Redesigning a nanobody against Salmonella MsgA

The starting design was a 118-residue nanobody with no dependable predicted position on its target, the virulence protein MsgA from Salmonella typhi.

Target sequence: MFVELVYDKRNVEGLPGAREIILNELTKRVHQLFPDAQVKVKPMQANALNSDCTKTEKERLHRMLEEMFEEADMWLVAE

Starting nanobody sequence: ELQLVESGGGLVQAGGSLTVSCAASGFTISDHSTHWSRQAPGKERELVATITSKGKIKYADTVKGRFTISRDNAKNTLYLQMNSLKPEDTAMYYCARWDTREYFRKYWGQGTQVTVSG

A model of the two together, with the target as the first chain:
């Protein structure tokens, strides 16, 4: 199983290490649902979720992503 | 359709106070994490304050103790009360929301200018 988050890099301009910060948080949360999933992030000028998962698994990922980004200001911060 | 409109900016003397407002339409602000950011000329945009849908609040260290974020759900409006203003608080202030359905998309309004004369 793979999970790839394509994120709009313009939303995080001015945050050093944003890609690594996002990858670390996404990996932690995805592994709580799917411990063996390969997790990737890709900075682009678009937003998308790419995965080879089932419809039910994708719905779980969407709900997890909603909670993750609802809390973004708590974890998407410079070290 | 989805809109965030900032207002209430202006010129204020150092040590003074000002409240800026962000009227939201097309969504319910209490259902989402919303925040204030600012950008001074020649500087990067920085987070100022955030309030989550559950009411959790975080401030940037540079404004902690001086600024208060709040919302009025009946008016669907986000506020930033700014006290003890300093010249370095001079910036264009923006409200924003994370778009969880589009993952990472922030919605920026036109901004409201706050100018602190010292």

Every structure and every change in binding described here was computed, and none was measured. Each step made one or more replacements in the working design, meaning the best nanobody found up to that point. Residues are numbered sequentially along each chain, not by an antibody scheme, and CDR1, CDR2 and CDR3 are the nanobody's three variable loops.

The first step combined His35Lys in CDR1, Lys58Asn in CDR2 and Phe104Met in CDR3. None of the old residues had contacts that could be trusted. With these replacements introduced, the predicted verdict for binding was impairment. The nanobody's placement remained uncertain, so neither a contact nor a single replacement could be blamed, and the starting design was kept.

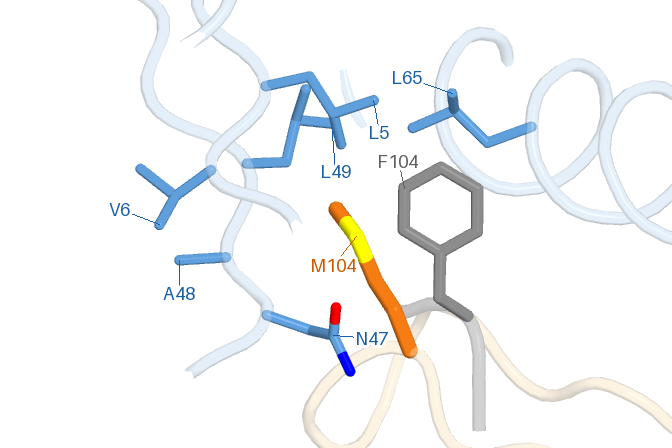
Phe104Met near target Leu5, Asn47 and Leu49, with the old binder laid onto the new pose, the old side chain in gray, the new one in orange and target residues in blue. Each close-up shows one of several predicted models, with close polar atoms joined by dashes; the description keeps to bonds found in a majority of the models.

The second step tried Phe104Asn alone, exchanging an aromatic CDR3 residue with no established partner for a small amide. The computed binding outlook was roughly neutral. There was still no reliable pose to interpret, and Phe104 stayed.

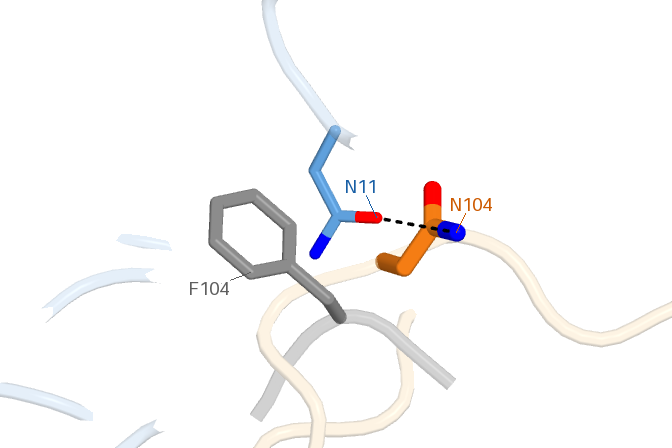
Phe104Asn near target Asn11, with the old binder laid onto the new pose.

The third step, Glu102Asp, shortened an acidic CDR3 side chain whose contacts were likewise unknown. Grafting it onto the working design probably loosened the predicted grip on the target. The model again could not place the nanobody, leaving no structural explanation, and Glu102 was retained.

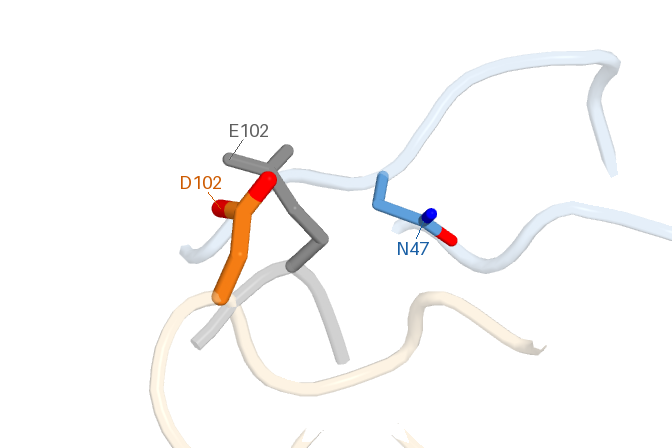
Glu102Asp beside target Asn47.

The fourth step, Trp98Arg, exchanged a bulky CDR3 ring, also without assignable contacts, for a flexible, positively charged side chain. It greatly strengthened predicted binding. The nanobody now took a definite position, with Arg98 resting against target Ala72 and forming a salt bridge with target Asp73. Pairing with this acidic, helical stretch of MsgA plausibly supplied an anchor that had been missing. Arg98 entered the working design.

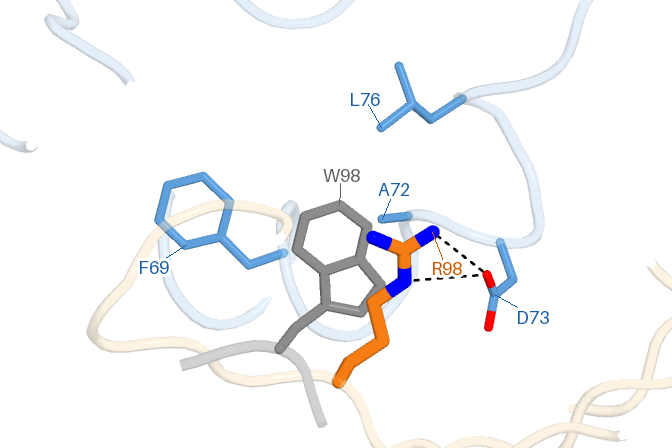
Trp98Arg among target Phe69, Ala72, Asp73 and Leu76.

The fifth step was His35Asn in CDR1, where the histidine lay against target Asp73 and hydrogen-bonded to it. The replacement seemed to help binding in the model. Asn35 made the same kinds of contact with the same aspartate, so the contacts did not explain the gain, although the smaller amide may have fitted these surroundings more easily. Asn35 was carried forward.

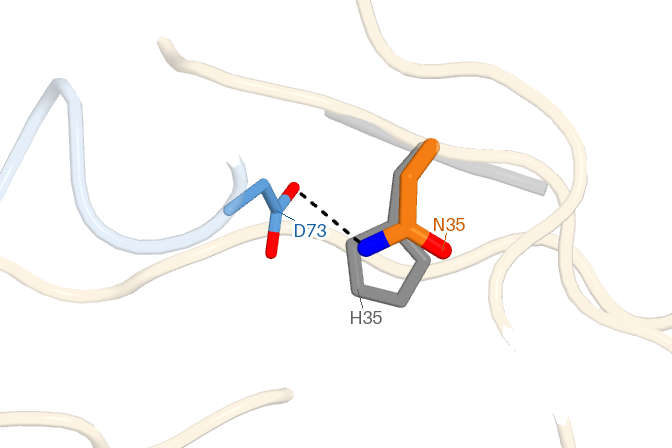
His35Asn beside target Asp73.

The sixth step, Arg101Gly, removed a CDR3 side chain that only grazed target Asn47. In silico, affinity declined sharply relative to the working design. Gly101 had no persistent contact. Elsewhere, binder Thr50 and Lys56 came away from target Met74 and binder Asn35 lost its packing against target Asp73, while new contacts included a salt bridge from binder Lys54 to target Glu67. Glycine frees the backbone, so the loop may have held its shape less well. Arg101 stayed.

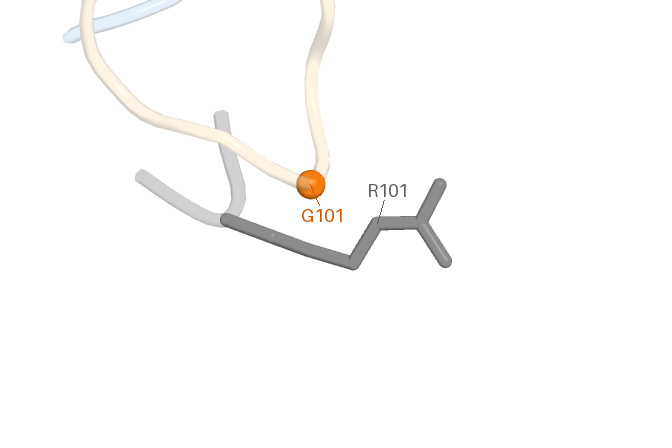
Arg101Gly, with no target residue near enough to be drawn.

The seventh step, Arg98Trp, restored tryptophan where arginine touched target Ala72 and formed the salt bridge with Asp73. With it introduced, the predicted verdict was severe impairment. Trp98 still touched both residues and hydrogen-bonded to the aspartate, but the charge pairing was gone, as were the hydrogen bonds from binder Ser53 to target Glu70. A neutral donor appeared to be a poor substitute for a positive charge here. The working design kept Arg98.

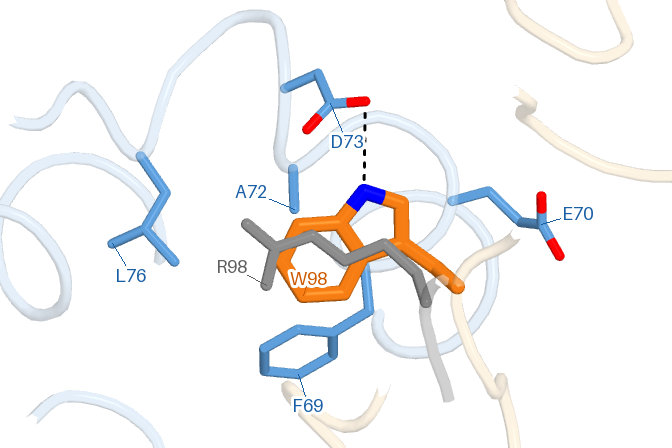
Arg98Trp among target Phe69, Glu70, Ala72, Asp73 and Leu76.

The eighth step was Ser33Lys in CDR1. The serine sat against target Glu70, held by hydrogen bonds involving the backbone of each residue. The computed binding outlook was strongly negative, and the nanobody could no longer be placed reliably. Lysine beside glutamate can look attractive, but such a close approach to the target's backbone probably left no room for a long side chain. Ser33 was retained.

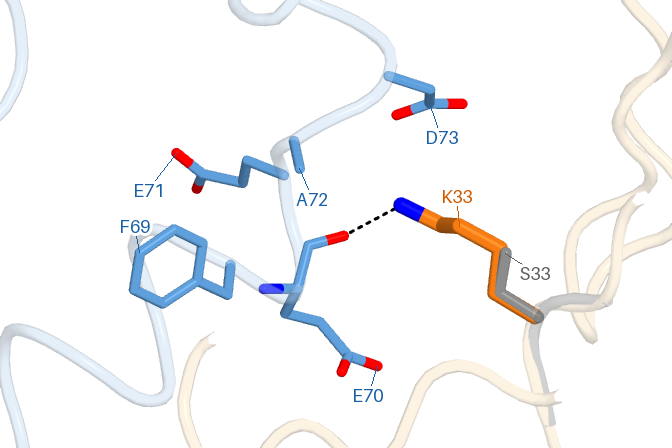
Ser33Lys near target residues Phe69 through Asp73, with the old binder laid onto the new pose.

The ninth step, Ser53Tyr, changed a CDR2 residue that hydrogen-bonded to target Glu70 through both backbone and side chain. Grafting it onto the working design left the predicted grip about unchanged. Tyr53 leaned against Glu70 instead, while binder His32 and Ser33 gained hydrogen bonds to that glutamate and the contacts around target Met74 were reshuffled. Gains and losses may have cancelled out. With no clear advantage to tyrosine, Ser53 stayed.

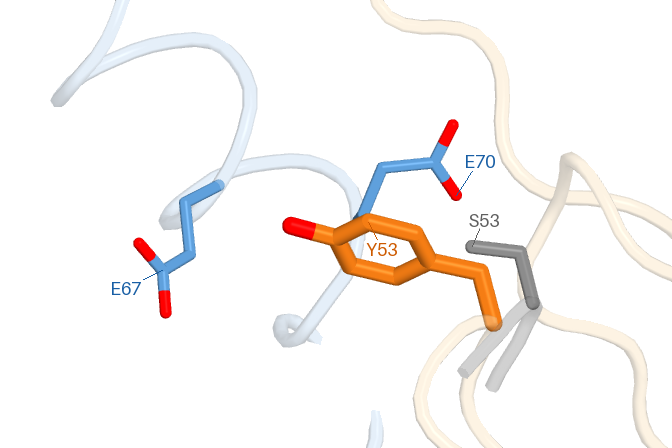
Ser53Tyr beside target Glu67 and Glu70.

The tenth step combined Thr50Asn, Ser53Met and Ile57Val in CDR2. Thr50 hydrogen-bonded to target Asp73 and lay against both it and Met74, Ser53 bonded to target Glu70, and Ile57 just brushed target Met74. Together the replacements greatly weakened predicted binding, and no trustworthy pose remained. Disturbing the hydrogen bonds to the acidic helix was a plausible cause, but the effects could not be separated. None was kept.

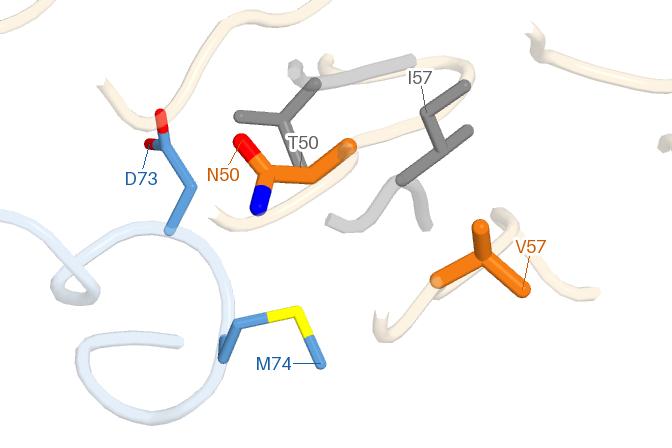
Thr50Asn and Ile57Val near target Asp73 and Met74.

The eleventh step returned to Glu102Asp, now in a design where the glutamate lightly touched target Asn11 and Asn47. It seemed to hurt modelled binding badly. Asp102 gained a hydrogen bond to target Asn11, and binder Lys54 and Lys56 formed salt bridges with target Glu67. However, binder Asn35, Thr50 and Thr100 lost their packing against target Asp73, Met74 and Phe69, respectively. The new polar contacts apparently could not make up for a poorer fit along the helix. Glu102 remained.

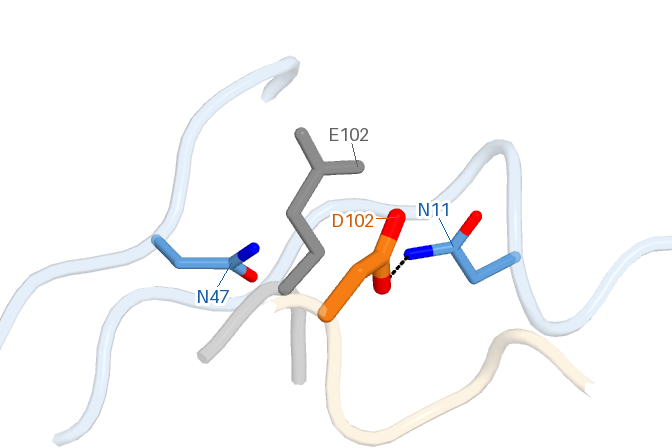
Glu102Asp near target Asn11 and Asn47.

The twelfth step combined Thr34Val and Asn35His in CDR1 with Thr100Val in CDR3. Thr34 scarcely reached target Asp73, Asn35 touched and hydrogen-bonded to it, and Thr100 lay against target Phe69 and Glu70. In silico, affinity improved over the working design, and all three replacements were carried forward.

Val34 had no lasting target contact, while His35 and Val100 kept the contacts of their predecessors. Binder Tyr103 lost its packing against target Val6 and a backbone hydrogen bond to target Asn11. Valine resembles threonine in shape but is nonpolar, which may have suited the ring of target Phe69, though no replacement could be credited alone. Histidine had earlier fared worse than asparagine at position 35, so its return may have been either offset or accommodated by the other changes.

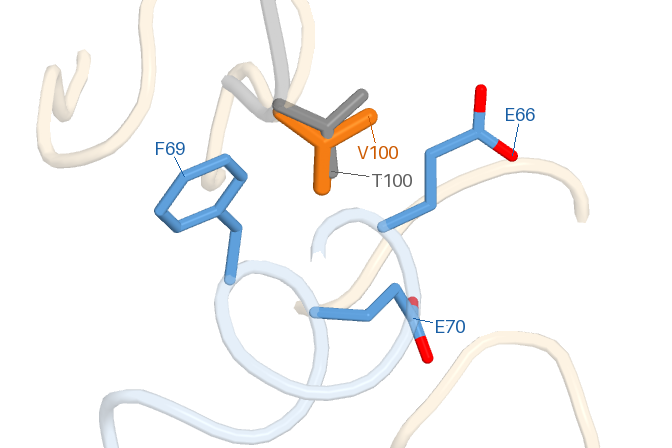
Thr100Val near target Glu66, Phe69 and Glu70.

The thirteenth step joined Lys58Tyr in CDR2 with Phe104Leu and Arg105Tyr in CDR3. Lys58 touched target Met74 and hydrogen-bonded to its backbone, and Arg105 rested on target Asn11. Phe104 sat in a hydrophobic pocket formed by target Leu5, Tyr7, Val12, Ile22, Phe69, Trp75 and Leu76. With this set introduced, the predicted verdict was a large impairment, and the pose became uncertain. Leucine may have underfilled the pocket, but either tyrosine could also have been responsible. The set was dropped.

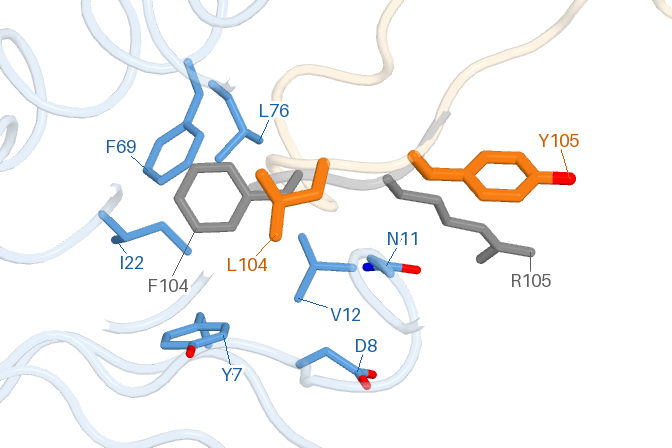
Phe104Leu and Arg105Tyr among target residues including Tyr7, Asn11, Val12, Ile22 and Phe69.

The fourteenth step tried Arg98Trp in the updated working design, where arginine still lay against target Ala72 and paired with Asp73. The computed binding outlook was strongly negative. This time the variant had no dependable placement, consistent with the salt bridge acting as an anchor. Arg98 stayed.

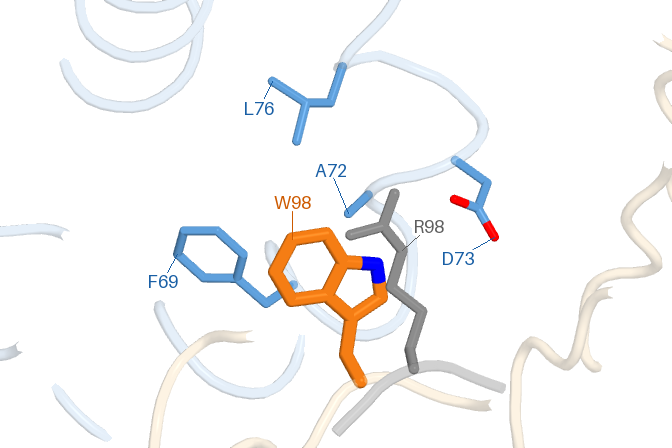
Arg98Trp near target Phe69, Ala72, Asp73 and Leu76.

The fifteenth step, Arg105Ser, put a short, neutral side chain in place of the CDR3 arginine that rested on target Asn11. Grafting it onto the working design greatly loosened the predicted grip. No new contacts could be assigned with confidence. Serine may have lacked the reach or the charge needed here, and the replacement was discarded.

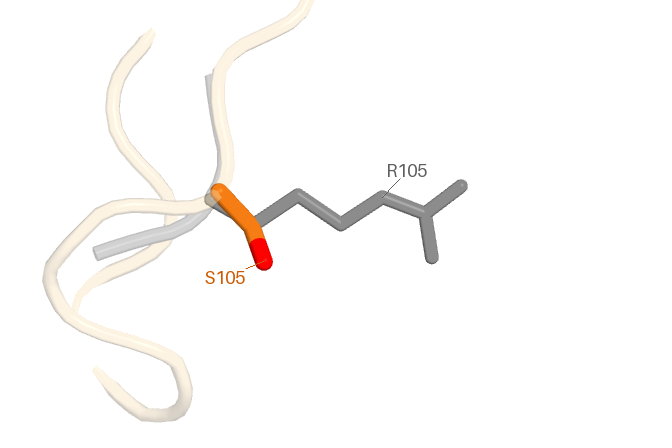
Arg105Ser, with the old binder laid onto the new pose and no target residue close enough to be drawn.

The sixteenth step, Arg105Lys, changed the same neighbor of target Asn11, exchanging its guanidinium group for an amine. This strengthened predicted binding. Lys105 kept the contact with Asn11, and binder Glu102 gained a backbone hydrogen bond to target Asn47. Taken with the serine result, this suggested a preference for a long, positive side chain, with the slimmer lysine perhaps letting the loop settle better. Lys105 joined the working design.

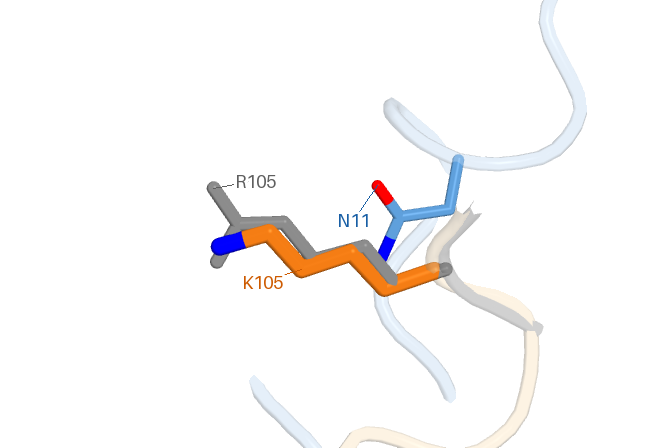
Arg105Lys beside target Asn11.

The seventeenth step tested Arg98Trp with Lys105 in place, again replacing the residue that touched target Ala72 and formed a salt bridge with Asp73. It seemed to hurt modelled binding severely. Trp98 touched both and hydrogen-bonded to the aspartate, but binder Thr50 lost its hold on Asp73, and binder Ser33 lost its backbone hydrogen bond to target Glu70. New CDR3 contacts with target Asn11, Leu65 and Glu66 apparently did not compensate. Arg98 was kept.

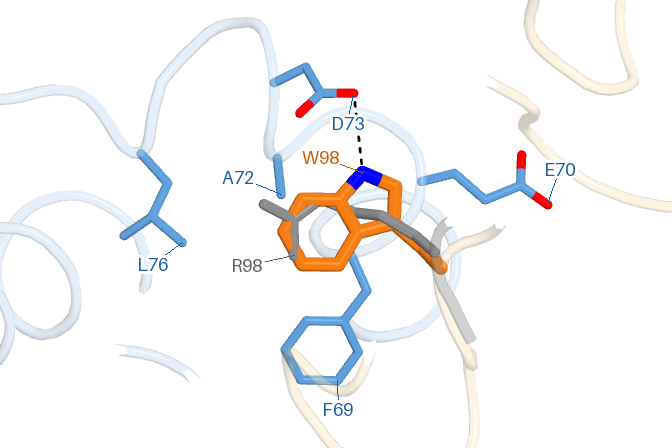
Arg98Trp alongside target Phe69, Glu70, Ala72, Asp73 and Leu76.

The eighteenth step, Tyr103Trp, enlarged a CDR3 ring that nestled against target Leu5, Tyr7, Asn47, Ala48 and Phe69. In silico, affinity declined steeply relative to the working design. Trp103 lost touch with target Tyr7 but kept the other partners. Binder Ser33 lost its backbone hydrogen bond to target Glu70 and binder Thr50 left target Asp73, although binder Leu47 and Lys56 gained contacts. The larger ring may have nudged the nanobody out of alignment with the helix. Tyr103 stayed.

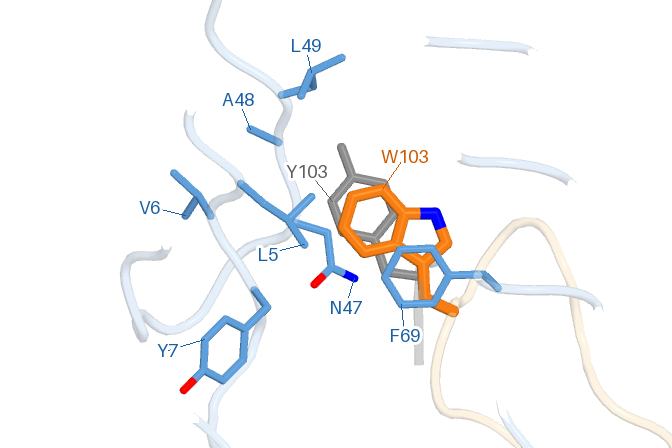
Tyr103Trp among target residues including Leu5, Tyr7, Asn47, Ala48 and Phe69.

The best design overall was the one from the sixteenth step. It carried Thr34Val, Trp98Arg, Thr100Val and Arg105Lys, with position 35 back at its original histidine. It was predicted to bind far better than the starting design, and its interface was modelled with confidence.

Final nanobody sequence: ELQLVESGGGLVQAGGSLTVSCAASGFTISDHSVHWSRQAPGKERELVATITSKGKIKYADTVKGRFTISRDNAKNTLYLQMNSLKPEDTAMYYCARRDVREYFKKYWGQGTQVTVSG

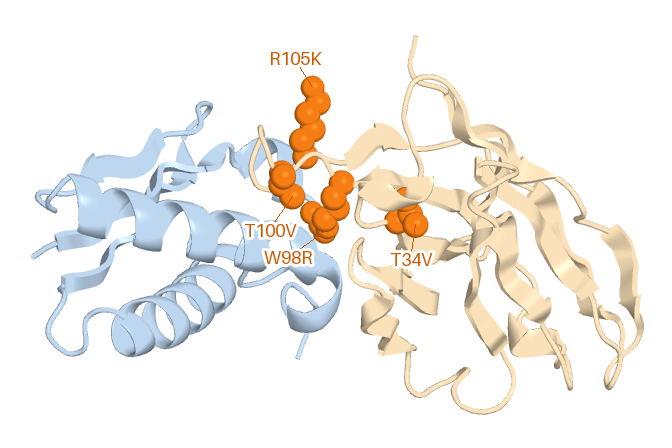
The whole final complex, with the target in pale blue, the binder in pale orange and the side chains that differ from the start as orange spheres.

The predictions favored a binder that met MsgA's acidic helical stretch with a well-placed positive charge and compact hydrogen-bonding groups. The clearest preference was for Arg98 opposite target Asp73, supported by Thr50 and by histidine or asparagine at position 35. Target Glu70 was held by a small Ser33 and by Ser53, where tyrosine was also tolerated. Binder Lys56 paired with target Glu71, and binder Lys58 bonded to the backbone of target Met74, though neither was tested alone.

On the neighboring hydrophobic surface, the favored design placed Val100, Tyr103 and Phe104 around target Phe69, with both aromatic rings also reaching target Leu5 and Tyr7. The case for Val100 and Phe104 rested on contacts and combined replacements. Beside target Asn11, the predictions preferred lysine to arginine at binder position 105. They argued against tryptophan at 98 or 103, lysine at 33, glycine at 101, aspartate at 102 and serine at 105. Several of those variants gained salt bridges elsewhere and still fared much worse, so the predictions favored preserving the close fit around target Glu70 and Asp73 over adding contacts at its expense.